Minibinder design against an archaeal N-acetyltransferase domain-containing protein

The target was an N-acetyltransferase domain-containing protein from Archaea, possibly a single domain of it.

Target sequence: MVKDETSKGIGQKALKKLEEEAKKIGITILLADISSENISSIEFHKKNGFKECGRFHHIGKKKGKYFDVVWMEKEIM

Starting binder sequence: MIDDPILANKKQYISGIEELENGYVIIYAISPEGKKRRFLMGATKNQLKHLLLMLKAVEYEDPNDPREIAKQKVIKKLEEILSR

Computed backbone of the complex, before any changes:
Amino acid sequence: MVKDETSKGIGQKALKKLEEEAKKIGITILLADISSENISSIEFHKKNGFKECGRFHHIGKKKGKYFDVVWMEKEIM
Amino acid sequence: MIDDPILANKKQYISGIEELENGYVIIYAISPEGKKRRFLMGATKNQLKHLLLMLKAVEYEDPNDPREIAKQKVIKKLEEILSR
């Protein structure tokens, strides 16, 4: 599980920076848009307090296969 | 309670985008109740391309609809950012 822990560490650092920037400018809601194929990213965001707030079914296509774009949001204080 | 999702509610729409010099963008939206909302997200090429793809998939029947006008302005700005 070394790769998963390493990915979490890098992702949490990037998320911390995003939260810090939002606080500096008085924004309380973070957004992320994620390809539906990136299950690990979706689960990582869920574990870090993001919730799915929108999904656009089959709006993207890669190598003949459709994918959704999943929007996730997190409210911070 | 969290307000309706920004992009899944046909009454809520993205009204603007502002590029920050530090690799983030501010997303401006107007809720179904007319509330102005701001969201922060990363401005990677993939994130902006996915936003552009979604905006192009949203259609309003009337080209003079304020939501369609706002959408086209955001699309133009995204295309300018992505062309750099």

All structures and effects on binding were computed predictions, not measurements.

The first step, L7I, left predicted binding about the same. L7, in a binder loop, only grazed target W71, and isoleucine found no lasting partner. Binder L53 also lost contact with target I59. The starting design remained the running best.

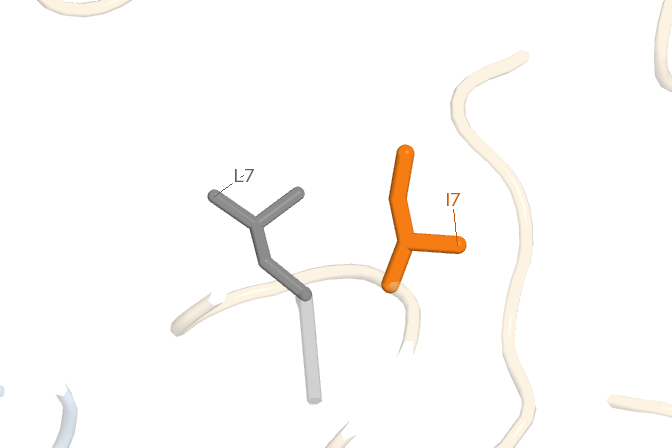
L7I, with the old binder overlaid on the new pose and no target residue near enough to draw; close-ups show old side chains in gray, new ones in orange and target residues in blue. The close-ups each come from a single predicted structure, whose polar contacts are dashed; the text follows the consensus of the predictions, so the two can differ.

Y24R was predicted to stabilize the complex and became the running best. On the binder's second strand, tyrosine had rested against target L18 and E21, whereas arginine kept only L18. The binder repositioned, losing other contacts with target E21 and I25, but its R37 reached target I29 and its R38 formed backbone hydrogen bonds with target T28. The benefit may have come from this extended strand pairing.

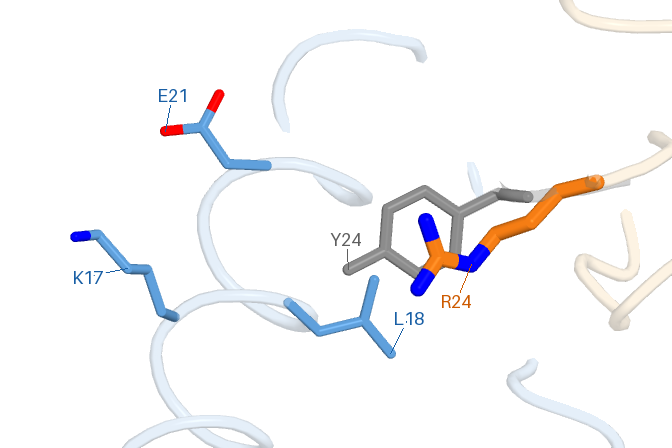
Y24R with target K17, L18 and E21.

Q47S also had a positive predicted effect and was carried forward. Glutamine, in the binder's first helix, had both hydrogen-bonded to target D33 and pressed against it. Serine kept just the hydrogen bond. Its short side chain plausibly served the carboxylate with less crowding and less flexibility to lose.

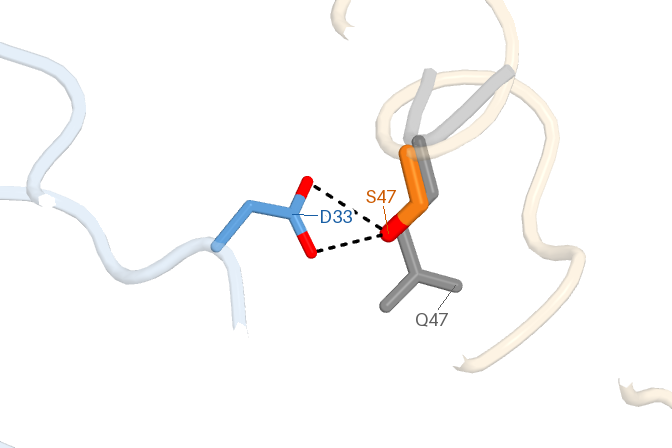
Q47S with target D33.

R37F was predicted to bind far worse and was dropped. Arginine, on the binder's third strand, had lain against target I29, but phenylalanine made no stable contact. The binder moved, gaining a salt bridge from its K10 to target E73 and some nonpolar contacts, while losing backbone hydrogen bonds to target R55 and T28. The new contacts apparently could not replace that backbone pairing.

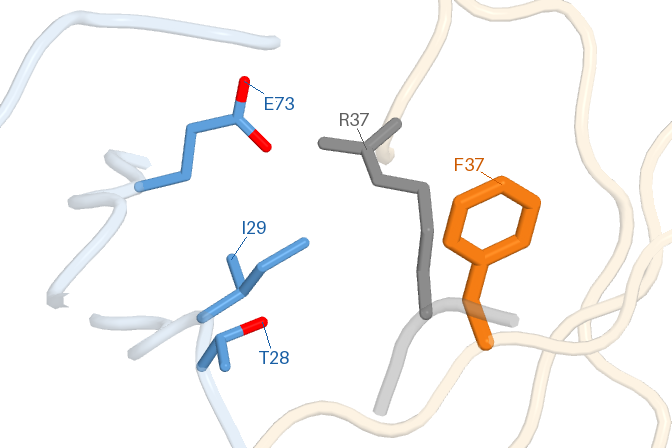
R37F with target T28, I29 and E73.

I27P was predicted to destabilize the complex strongly and was discarded. Binder I27 had only brushed target L31, and proline lost even that. Binder P5, R24 and M41 also parted from target C53, L18 and W71, respectively. Proline lacks a backbone NH and suits a strand poorly, so it probably disturbed the binder's own sheet.

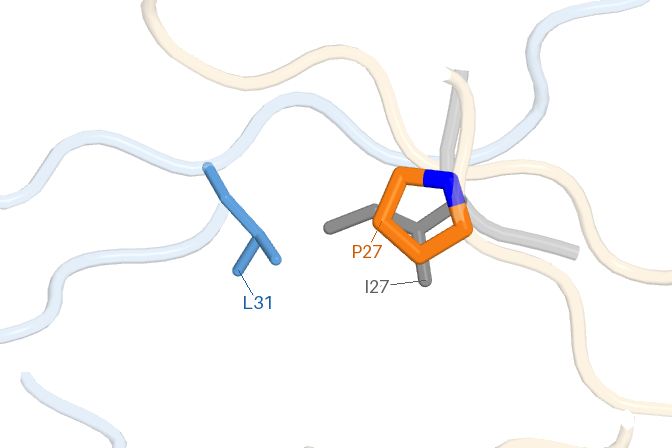
I27P with target L31.

For L40I, the predicted effect was strongly negative, and leucine stayed. On the binder's third strand, L40 sat against target I27 and L30 and paired through its backbone with target I29 and L31. Isoleucine kept all of these, so the contacts did not explain the loss. Branching next to the backbone may have fitted this hydrophobic site less well.

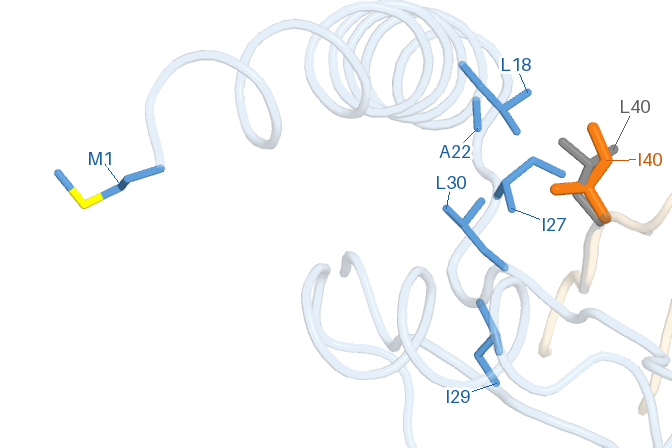
L40I with target M1, L18, A22, I27, I29 and L30.

The M54Y variant was predicted to bind worse and was not kept. From the binder's first helix, both methionine and tyrosine contacted target F56, but the variant lost the contact between binder P5 and target C53. A rigid ring may have been harder to accommodate than a flexible methionine.

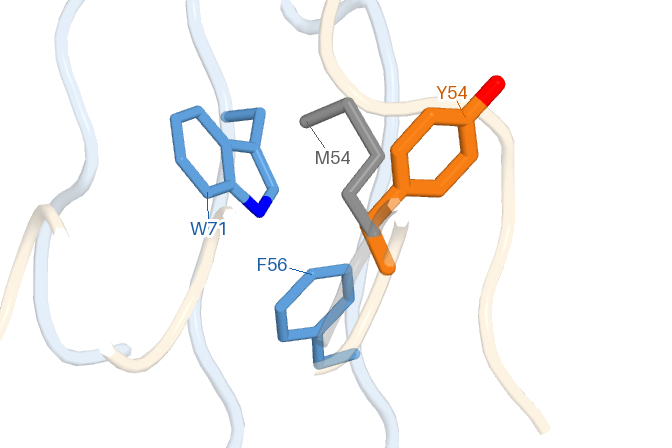
M54Y with target F56 and W71.

R24L had a negative predicted effect, so arginine was retained. Leucine kept target L18 and added E21, as the original tyrosine had. Other starting contacts with target E21, I25 and G26 returned, while those from binder R37 to target I29 and binder R38 to target T28 disappeared. This supported the inference that arginine favored a pose with better strand pairing.

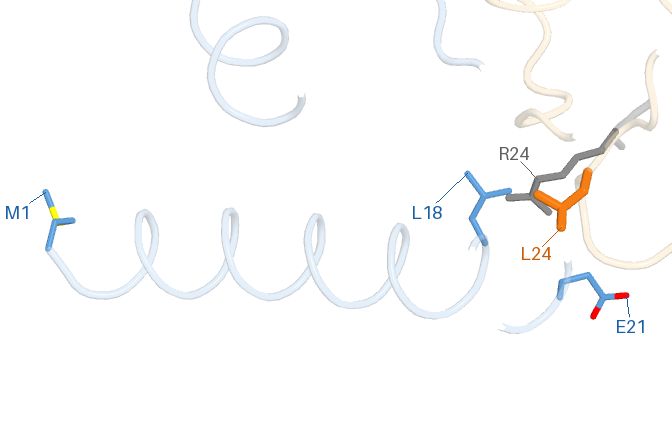
R24L with target M1, L18 and E21.

With I6Y, the binder was predicted to bind far worse, and the running best stood. The loop isoleucine had leaned on target L31, while tyrosine had no consistent partner. Binder L40 gained target L18 and A22, but binder R38 lost its backbone hydrogen bonds to target T28 and I29. The larger ring may have pushed the paired strands out of alignment.

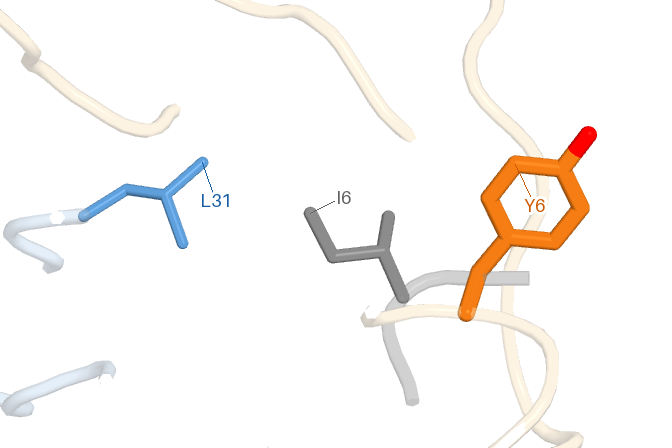
I6Y with target L31.

M1Q was predicted to stabilize the complex and joined Y24R and Q47S in the running best. At the binder's N-terminus, both residues lay against target H57 and shared backbone hydrogen bonding with it. Binder I6 lost contact with target L31. The contacts offered no clear reason for the gain, though a polar amide may suit a chain end better than methionine.

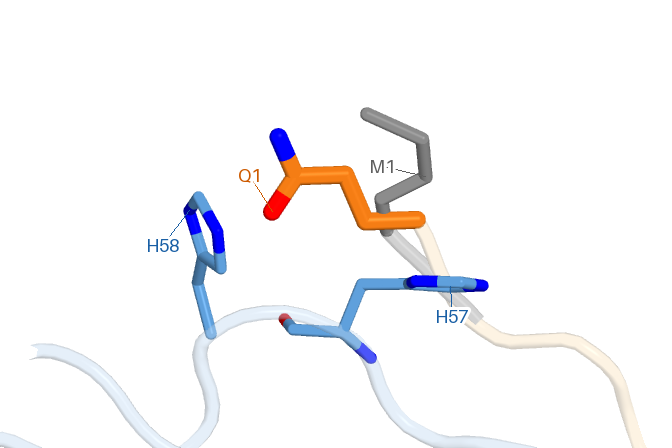
M1Q with target H57 and H58.

L40V was predicted to destabilize the complex and was set aside. Like leucine, valine contacted target I27 and L30 and paired with the backbone of target I29 and L31. It shares isoleucine's branching near the backbone, again suggesting a problem of shape, although the contacts did not show why its penalty was smaller.

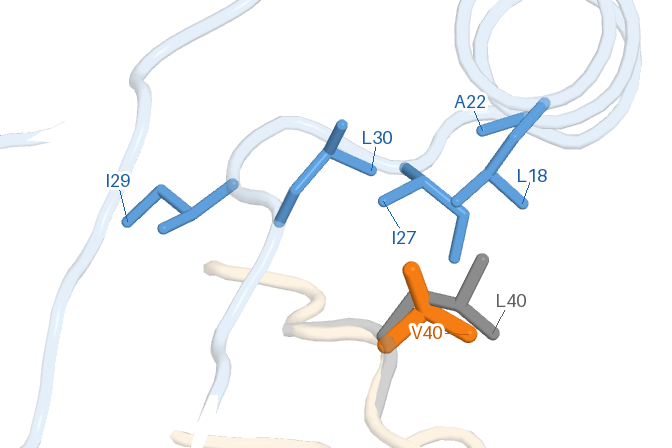
L40V with target L18, A22, I27, I29 and L30.

The predicted effect of G42P was neutral, and glycine stayed. On the binder's third strand, glycine had skimmed target M1, and proline instead skimmed target L31 and D33. This position, beyond the residues paired with the target, seemed to tolerate a constrained backbone.

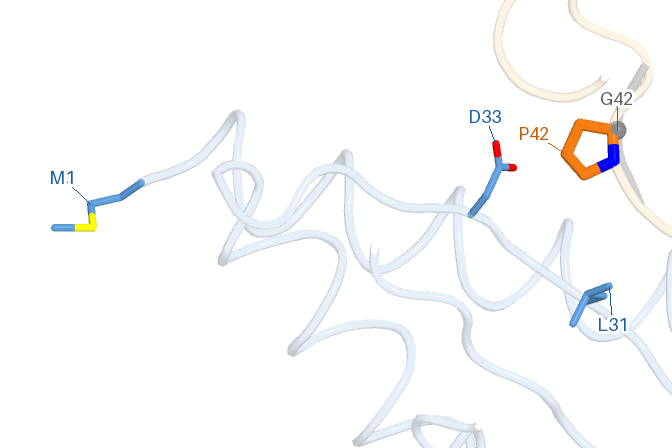
G42P with target M1, L31 and D33.

L20V likewise made little difference to predicted binding and was not adopted. Leucine, on the binder's first strand, had a marginal contact with target I25 that the shorter valine lost. That contact probably contributed little.

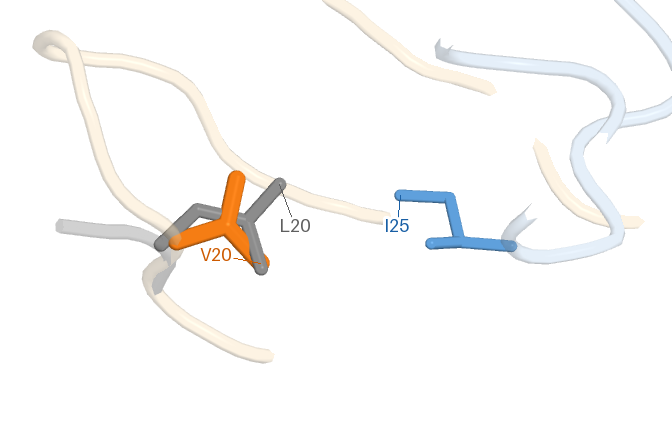
L20V with target I25.

L40N was predicted to bind far worse and was rejected. Leucine had provided nonpolar contact with target I27 and L30 alongside its backbone pairing, but with asparagine the binder could not be placed reliably, so no new contacts could be assigned. Burying a polar amide among these hydrophobic residues was probably too costly.

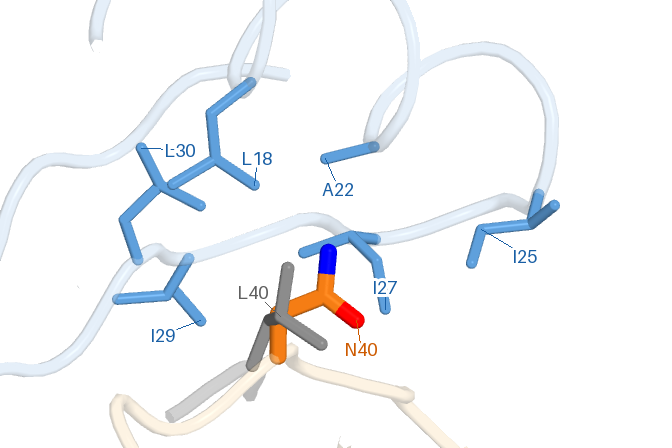
L40N overlaid on the earlier design's pose, with target L18, A22, I25, I27, I29 and L30.

H50Y was predicted to bind about as well as the running best, which was kept. Histidine, in the binder's first helix, hydrogen-bonded to target D33 and contacted V69 and W71. Tyrosine gave up the hydrogen bond but added target F56 and I59. Elsewhere, binder I6 regained target L31 and binder R38 lost target G26. Broader nonpolar contact appeared to offset the lost polar one.

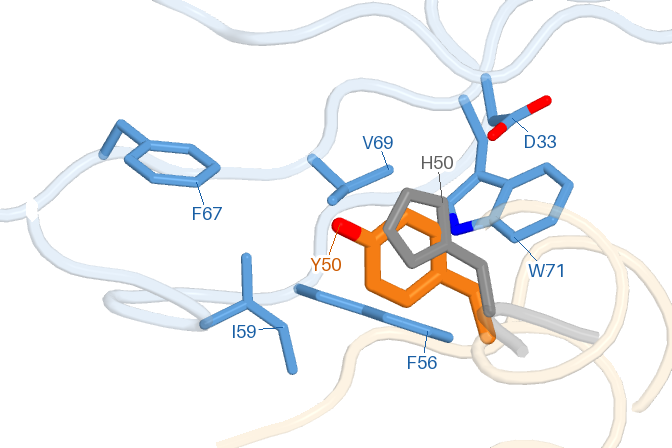
H50Y with target D33, F56, I59, F67, V69 and W71.

R37K had no appreciable predicted effect, and arginine remained. Its contact with target I29 gave way to lysine's glancing touches on target T28 and I29. Given the result with phenylalanine, a flexible, positively charged side chain seemed to matter more here than close contact with I29.

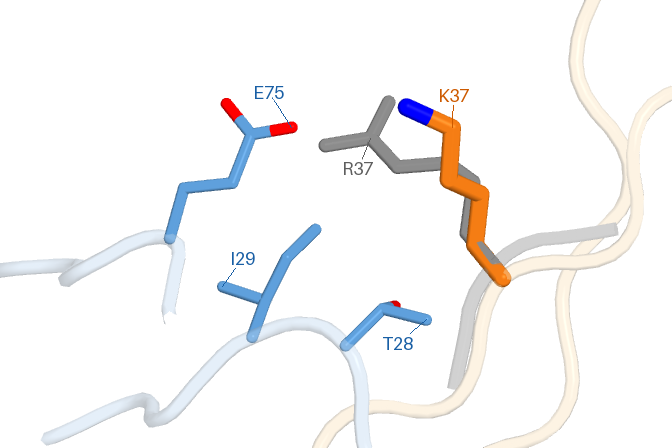
R37K with target T28, I29 and E75.

The overall best design carried M1Q+Y24R+Q47S. It was predicted to bind far better than the starting design, with a confidently modelled interface.

Final binder sequence: QIDDPILANKKQYISGIEELENGRVIIYAISPEGKKRRFLMGATKNSLKHLLLMLKAVEYEDPNDPREIAKQKVIKKLEEILSR

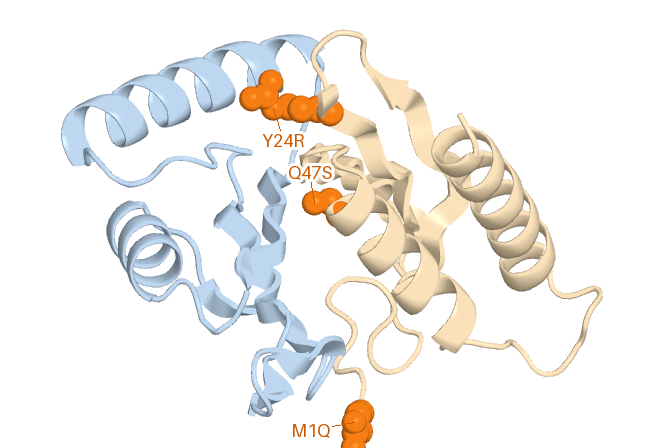
The whole final complex, with the target in pale blue, the binder in pale orange and side chains that differ from the start as orange spheres.

The predictions favored a binder that paired its backbone with the target strand at T28, I29 and L31, here through binder R38 and L40. Binder position 40 needed leucine against target I27 and L30, and F39 and M41 covered target I29, L31 and W71. Arginine at binder position 24, beside target L18, went with the more extensive pairing, and position 37 accepted arginine or lysine.

Away from that strand, the predictions favored a small hydrogen-bonding serine at binder position 47 facing target D33, histidine or tyrosine at 50 against target V69 and W71, and methionine at 54 against target F56. The binder's N-terminal loop added backbone hydrogen bonds to target R55 and H57, with glutamine preferred over methionine at position 1. On the binder, the predictions argued against isoleucine, valine or asparagine at 40, proline at 27, tyrosine or leucine at 24, and the aromatic replacements tried at 6, 37 and 54. Extra side-chain contacts generally did not make up for lost backbone pairing.